# Shaping a nanobody against an MmcQ/YjbR family protein

The target is an MmcQ/YjbR family DNA-binding protein from an Oscillospiraceae bacterium. The site is mostly helical, with nonpolar side chains lying among charged and polar ones.

Target sequence: MTREELEIMILDRYGVRADYPFEDDLETGVFRHTGTGKWFALAMNINAQKLGKCEKMQTSVVNLKCAPEIIESLVGKEPGIYRAYHMNKLHWLTAVLSECTSDILSWLLDISYDLTRGKKKGLSH

Starting binder, a 126-residue nanobody: QVQLQESGGGLVQAGGSLRLSCAASGSIFSRNAMGWYRQAPGKEREFVAGIFWPGVTVYADSVKGRFTISRDNAKNTVYLQMNSLKPEDTAVYYCAVILSAVSFTSFYRGSKDDYWGQGTQVTVSS

Here is the predicted structure of the unmutated complex.
């Protein structure tokens, strides 16, 4: 999917639009819980080489919070899932939007949203 | 009304195999995580195996390498293949839909709000 399709999906599912807190990078969008302001998704364009790819091309990604054991089970097995760029690699993953299905992305978004929601019954961390 | 139905239990000799099945309604199966639990007489219910929607699996240490959980999302069914069965595996086995599963530990803290089957007896004789 594209960056725009991701933004529409997040708006439809959670009622959240990106904000742009980085003065030096106006294209990096942060999606936050209403009320608490905690990040559950970080959308950006990165050089594919940052993910260990050979090509020097820009790719659209989203960083999502995820349990360490789930991350370990996906990386190298599920297309488009990588250890986090610019985030804690133990608790975050990087998903390449063009390589992931919308079903996988929506499932990972739900996990990140639930993990970052303070008073939910789900487990944090 | 029954939302989850286990089948495939029975009597088997030690070293043998059984395959448990659990059929769920499509609405409760959906993209939820599925789990197998067991309860031996006089003991607390314990986690056996779990599976997230895309096929990521979790096992209790006591069954790793012997049991395999799988799911068929088209049939709204989860399976437990039990090999190399031991007398200590004797229990009633329960299928569950685990709501809000976000980590491996989500399976260990099953909730009243999750959906539970009626159970199927597995008896392993020596």
């Amino acid at each position: 999917m594209t960056r725009e399709e991701l933004e529409i999906m997040i708006l439809d599912r959670y009622g959240v639009r990106a904000d742009y807190p980085f003065e030096d990078d106006l294209e990096t969008g942060v999606f936050r819980h209403t009320g608490t302001g905690k990040w559950f998704a970080l959308a950006m364009n990165i050089n594919a080489q940052k993910l260990g790819k050979c090509e020097k091309m820009q790719t659209s990604v989203v960083n999502l919070k995820c349990a360490p054991e789930i991350i370990e089970s996906l990386v190298g097995k599920e297309p488009g899932i990588y250890r986090a760029y610019h985030m804690n690699k133990l608790h975050w993953l990087t998903a390449v939007l063009s390589e992931c299905t919308s079903d996988i992305l929506s499932w990972l978004l739900d996990i990140s949203y639930d993990l970052t929601r303070g008073k939910k019954k789900g487990l944090s961390h | 009304q029954v939302q989850l139905q286990e089948s495939g239990g029975g009597l088997v000799q030690a070293g043998g195999s059984l395959r448990l099945s659990c059929a769920a309604s499509g609405s409760i199966f959906s993209r939820n995580a599925m789990g197998w639990y067991r309860q031996a007489p006089g003991k607390e219910r314990e986690f056996v195996a779990g599976i997230f929607w895309p096929g990521v699996t979790v096992y209790a240490d006591s069954v790793k390498g012997r049991f395999t959980i799988s799911r068929d999302n088209a049939k709204n069914t989860v399976y437990l293949q039990m090999n190399s069965l031991k007398p200590e595996d004797t229990a009633v086995y329960y299928c569950a839909v685990i709501l809000s599963a976000v980590s491996f530990t989500s399976f260990y803290r099953g909730s009243k709000d999750d959906y539970w089957g009626q159970g199927t007896q597995v008896t392993v004789s020596s």

Numbering runs sequentially along each chain and follows no antibody scheme. At the start, the binder's CDR1 loop reaches target D103 and S106. CDR2 covers target I70, S73, L74, D103, I104 and W107, while CDR3 meets target E69, I70, I111 and L115.

All structures and changes in binding are computed predictions, untested by experiment. Each candidate is made from, and compared with, the best design so far, called the working design.

## CDR2 and the surface around target W107

Q: Do the binder edits W53->F and S106->Q together weaken the interaction with the target?

A: No, the predicted interaction is essentially unaffected. Binder W53 rests against target D103, I104 and W107, whereas the smaller F53 keeps only D103. Meanwhile, binder V56 gains contact with target W107, and binder V102 with target D114, which may compensate. Binder position 106 has no lasting contact in either form. Neither edit is kept.

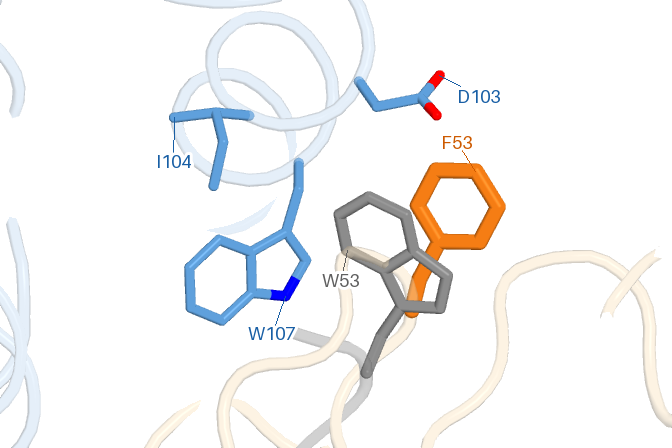
Binder W53->F beside target D103, I104 and W107, with the old side chain gray, the new one orange and target residues blue. Dashes in these pictures mark polar contacts in a single prediction; the text follows the consensus of the predictions, so the two can differ.

Q: Does P54->S confer improved recognition of the target?

A: No, predicted recognition worsens greatly. Binder P54 lies against target I104 and W107, and with serine no reliable bound arrangement emerges. Proline offers a nonpolar ring and restricts the backbone, so losing either property could be responsible. P54 stays.

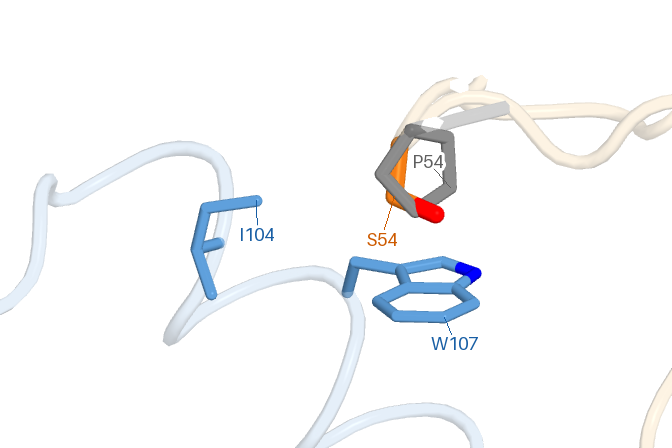
Binder P54->S beside target I104 and W107.

## CDR3 and its neighbors on the target

Q: True or false: S100->R together with S103->R strengthens binding to the target.

A: True, predicted binding improves. Binder S100 has no lasting contact, but R100 forms a salt bridge with target D114 and lies against target R117, despite their like charges. Binder S103 grazes target A67 and I70, and R103 extends that light contact to target E69 and L115. Binder R31 loses its hydrogen bond to target S106. Long, positive side chains plausibly suit the nearby acids, though neither edit can be credited alone. Both enter the working design.

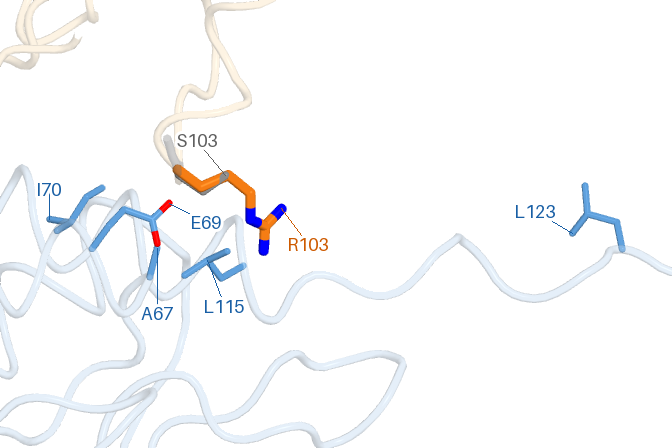
Binder S103->R beside target A67, E69, I70, L115 and L123.

Q: What is the binding consequence of A101->V?

A: Decline, and the predicted drop is large. Binder A101 only brushes target I111, and the valine variant cannot be placed on the target with confidence. So slight a contact explains little, although a branched side chain might crowd or reshape the loop. A101 is retained.

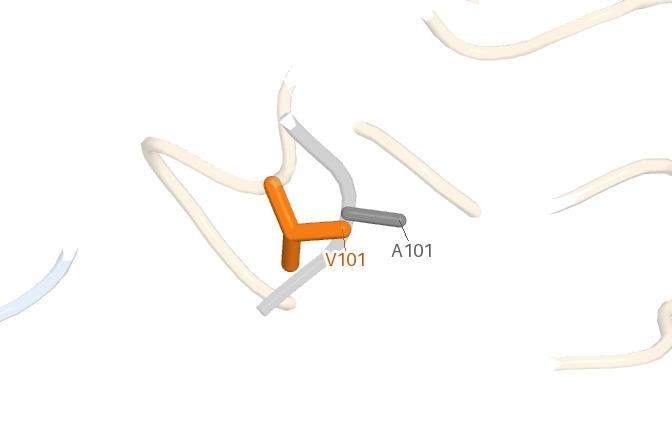
Binder A101->V, with the variant laid onto the earlier design's pose and no target residue near enough to draw.

Q: Which word fits the F104->Y variant's binding, stronger or weaker?

A: Weaker, by a wide predicted margin. Both binder residues sit against target E69 and I70 and make a backbone hydrogen bond to E69, so the contacts do not explain the loss. Tyrosine adds only a hydroxyl, which may be costly to fit here. The edit is dropped.

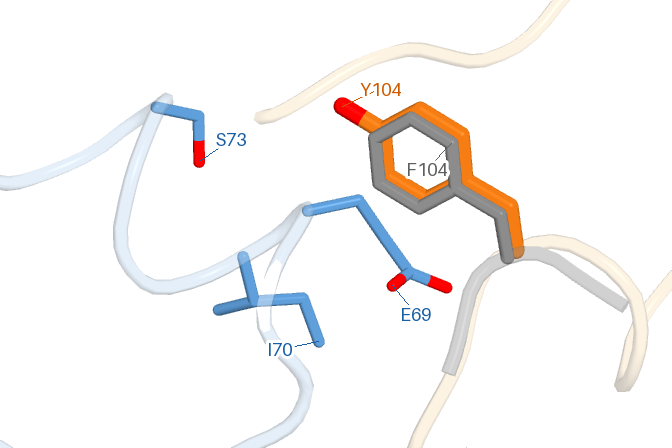
Binder F104->Y beside target E69, I70 and S73.

Q: Does V102->L weaken the interaction between binder and target?

A: Yes, it weakens the modelled interaction. Binder V102 nestles against target I111 and L115. Leucine keeps L115 but trades the nonpolar I111 for the charged D114, probably a poorer partner for a hydrocarbon side chain. The working design keeps valine.

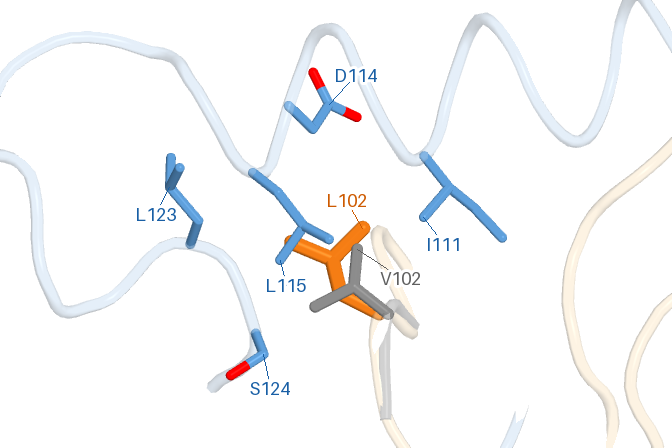
Binder V102->L beside target I111, D114, L115, L123 and S124.

Q: Does G110->I confer improved recognition of the target?

A: Yes, recognition is predicted to improve. Neither residue at binder position 110 touches the target consistently, so contacts offer no explanation. Isoleucine allows less backbone freedom than glycine and might steady CDR3 indirectly. The edit is carried forward.

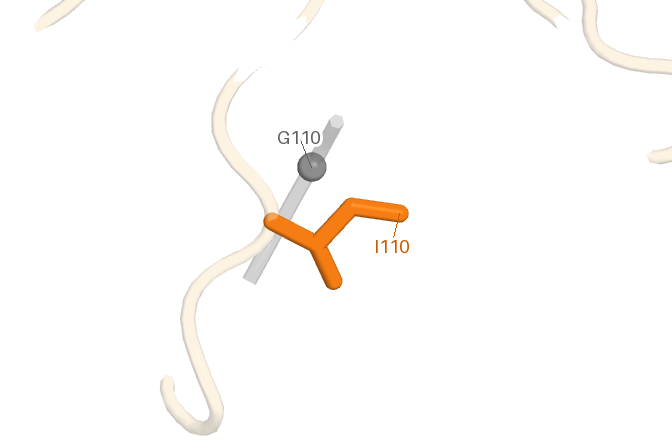
Binder G110->I, with no target residue close enough to draw.

Q: True or false: F104->W strengthens binding to the target.

A: False; predicted binding gets much weaker. Binder F104 fits against target E69 and I70, while the tryptophan variant finds no dependable pose. The larger double ring may be too bulky for this spot. F104 remains.

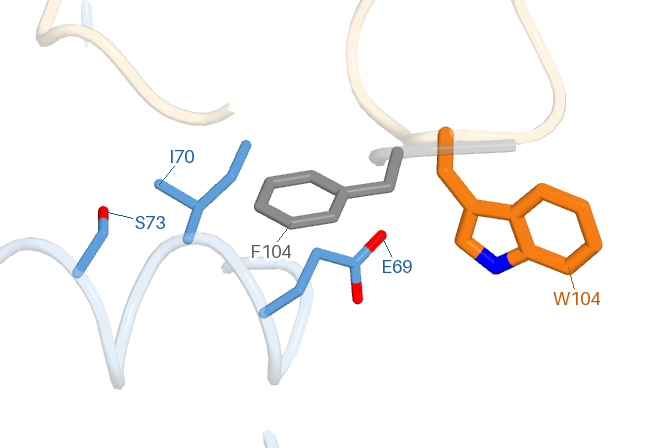
Binder F104->W beside target E69, I70 and S73.

Q: What verdict describes the binding consequence of R100->G with S111->D?

A: Decline, according to the prediction. In the current working design, binder R100 sits near target R117, and its salt bridge to target D114 is not evident. G100 merely brushes target K120, and binder position 111 has no lasting contact before or after. Binder R31 exchanges contact with target S106 for packing and a salt bridge with target D103, and binder W53 gains target I104. Lost positive charge, a looser backbone or the added acid could each contribute. Neither edit is adopted.

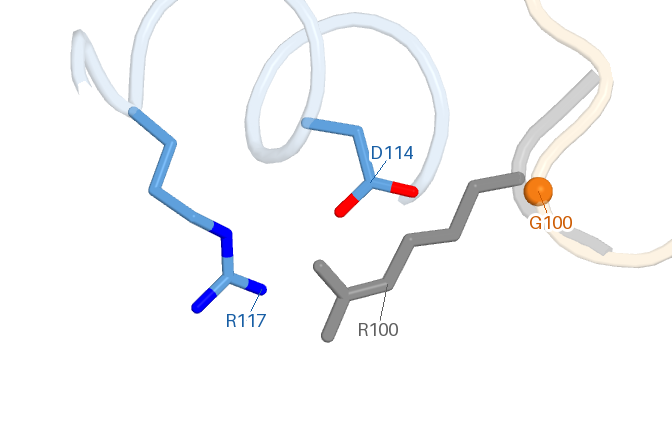
Binder R100->G beside target D114 and R117.

Q: Is the R100->D variant's binding stronger or weaker?

A: Weaker, as computed. The edit replaces one like-charge pairing, binder R100 near target R117, with another, binder D100 near target D114. This suggests that complementing D114 matters more than avoiding R117. Binder R31 again leaves target S106 and bridges to target D103, and binder W53 gains target I104, without rescuing the candidate. R100 stays.

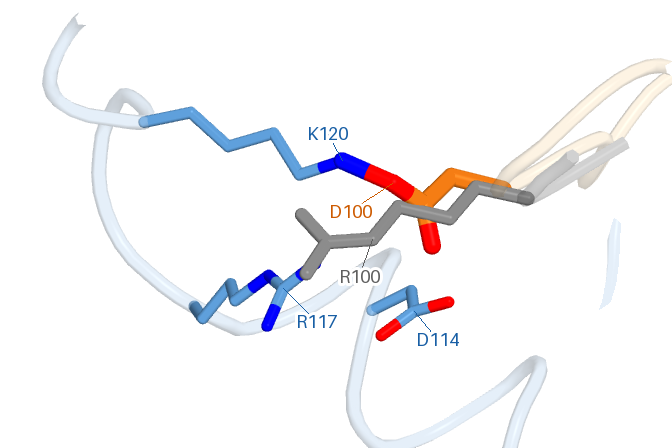
Binder R100->D beside target D114, R117 and K120.

## CDR1 and the polar surface around target S106

Q: Does R31->N weaken the interaction between binder and target?

A: No, the computed interaction is essentially unaffected. Here binder R31 leans on target S106 and forms a salt bridge with target D110, but also approaches the positive target R13. N31 hydrogen-bonds to target S106 and D110 and touches target W107. These contacts, with less repulsion, may offset the lost salt bridge. The working design is unchanged.

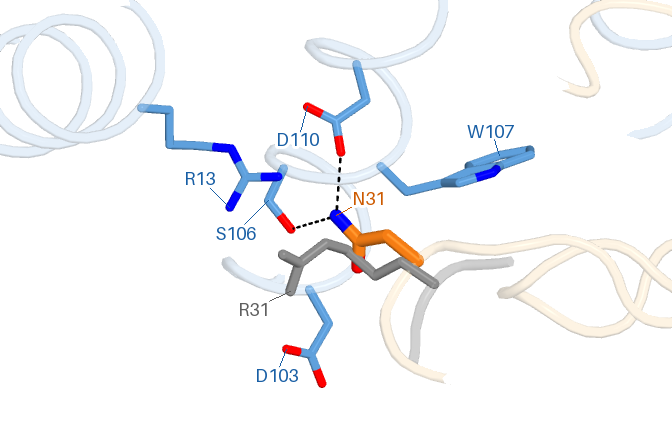
Binder R31->N beside target R13, D103, S106, W107 and D110.

Q: Does R31->Q confer improved recognition of the target?

A: No; predicted recognition is about the same. Binder Q31 gives up the salt bridge to target D110 and instead hydrogen-bonds to target S106 and the backbone of target D103. This surface seems to offer several comparable partners to a polar side chain. R31 is retained.

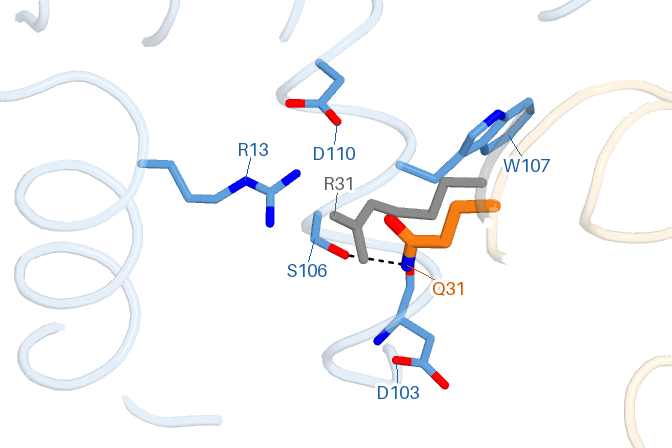
Binder R31->Q beside target R13, D103, S106, W107 and D110.

## CDR3 between target E69 and D114

Q: True or false: R103->K together with F104->L strengthens binding to the target.

A: False; binding is expected to be far weaker. Binder K103 still grazes target A67, E69 and I70 but no longer reaches target L115. Binder L104 touches target E69, yet loses both the backbone hydrogen bond to it and the packing against target I70. Salt bridges appear from binder R31 and R100 to target D103 and D114, respectively, and R31 swaps packing for a hydrogen bond at target S106. The missing aromatic ring is a plausible cause, but the two edits are not separated. Both are discarded.

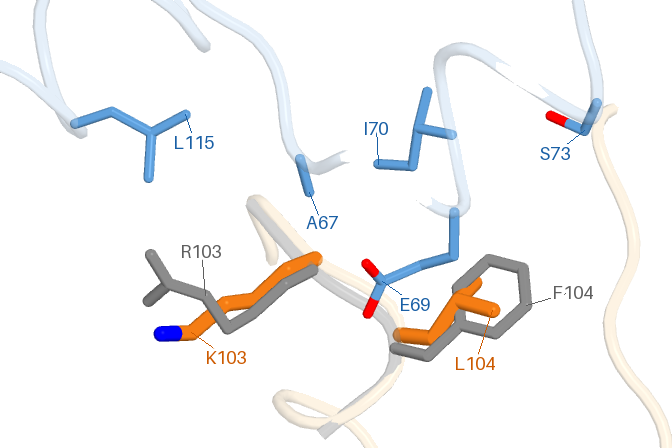
Binder F104->L and R103->K beside target A67, E69, I70, S73 and L115.

Q: What is the binding consequence of V102->S?

A: Decline, a steep one in the prediction. Binder S102 keeps target L115 and gains a hydrogen bond to target D114, but loses target I111. Leucine also loses I111, which suggests that this nonpolar contact is worth more than a hydrogen bond competing with water. V102 stays.

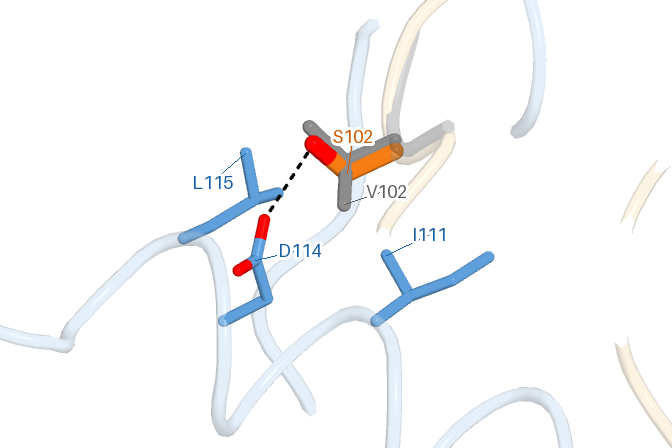
Binder V102->S beside target I111, D114 and L115.

Q: Which word fits the R100->K variant's binding, stronger or weaker?

A: Neither; the two are predicted to be about equal. Binder K100 sits near target R117, just as arginine does. Set beside the glycine and aspartate candidates, this suggests that positive charge matters more than the group carrying it. The working design keeps arginine.

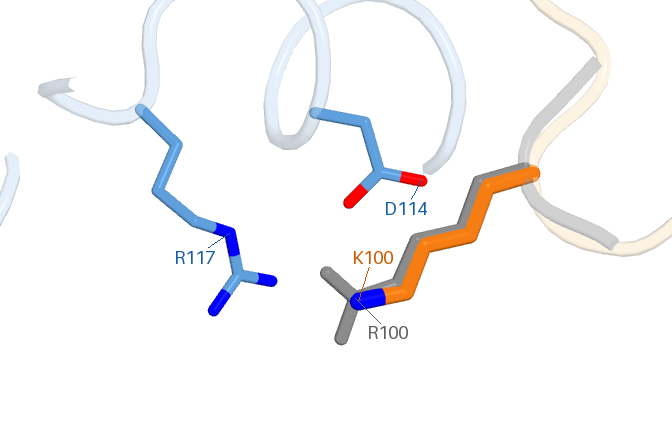
Binder R100->K beside target D114 and R117.

Q: Does F104->I weaken the interaction between binder and target?

A: Yes, it greatly weakens the predicted interaction. Binder F104 holds against target E69 and I70, but isoleucine yields no trustworthy bound arrangement. Nonpolar character alone appears insufficient, perhaps because a branched chain cannot reproduce a flat ring's fit. The edit is dropped.

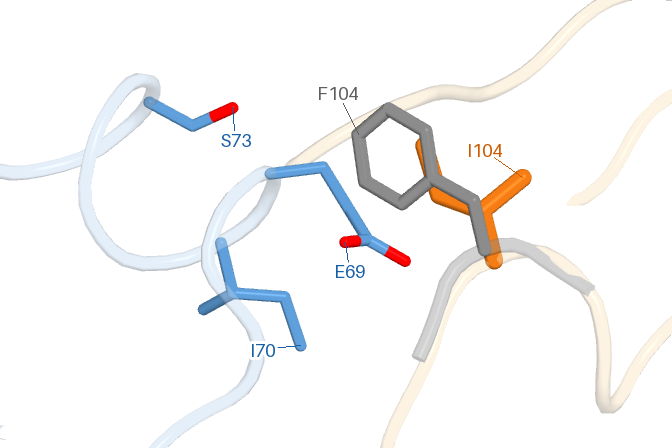
Binder F104->I beside target E69, I70 and S73.

## Aromatic side chains in CDR2 and CDR3

Q: Does W53->F on its own confer improved recognition of the target?

A: Yes, modelled recognition improves. In this working design, binder W53 rests only against target W107, while F53 reaches target D103, I104 and W107. Binder R31 gains packing and a salt bridge with target D103, and binder R100 regains its bridge to target D114. The smaller ring may let the loops settle more closely. Its earlier, neutral showing involves both binder S106->Q and a different CDR3 background, and either could account for the difference. The edit is carried forward.

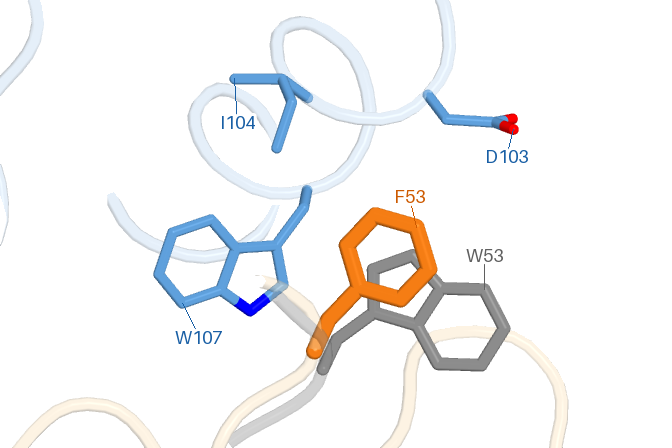
Binder W53->F beside target D103, I104 and W107.

Q: True or false: Y108->R strengthens binding to the target.

A: False; predicted binding is essentially unchanged. Neither side chain at binder position 108 makes lasting contact with the target, so the added charge presumably finds no partner. Y108 stays.

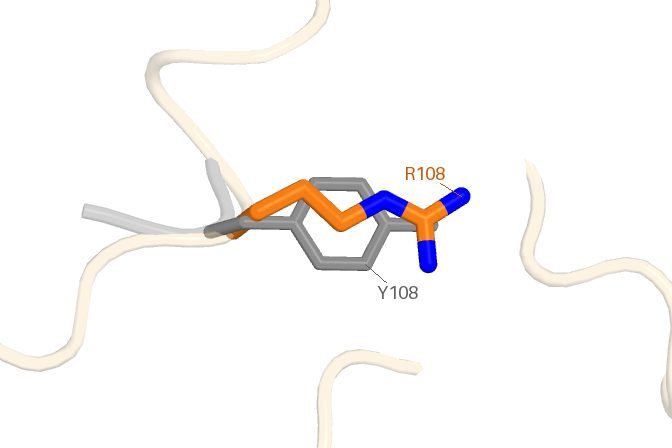
Binder Y108->R, with no target residue close enough to draw.

## The whole interface

The best design overall carries W53->F, S100->R, S103->R and G110->I. It is predicted to bind far better than the start, and its interface is modelled with confidence. In that model, binder R103 lies against target A67 and forms a salt bridge with target E69.

Final sequence: QVQLQESGGGLVQAGGSLRLSCAASGSIFSRNAMGWYRQAPGKEREFVAGIFFPGVTVYADSVKGRFTISRDNAKNTVYLQMNSLKPEDTAVYYCAVILRAVRFTSFYRISKDDYWGQGTQVTVSS

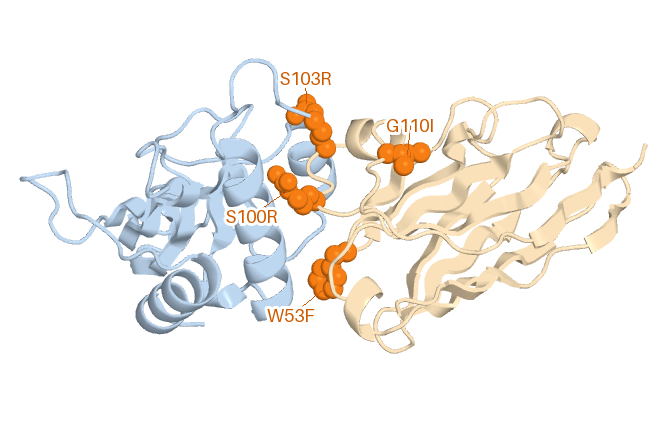
The whole final complex, with the target pale blue, the binder pale orange and the side chains that differ from the start as orange spheres.

The predictions favor a closely fitted nonpolar center. Binder F52 spans target I70 and W107, with binder F53 and P54 also gathered on W107. Binder position 102 does best with valine against target I111 and L115, and binder position 104 with phenylalanine against target E69 and I70.

Around that center, they favor arginine or lysine at binder position 100, near target D114. Binder R103 complements target E69, although its contribution is never isolated. Binder position 31 accepts arginine, asparagine or glutamine, and binder I110 is preferred to glycine despite making no steady contact.

The predictions argue against serine at binder position 54, valine at 101, aspartate at 100, and leucine or serine at 102. They most consistently discourage replacing binder F104, since every candidate that does so fares far worse, even with another aromatic ring.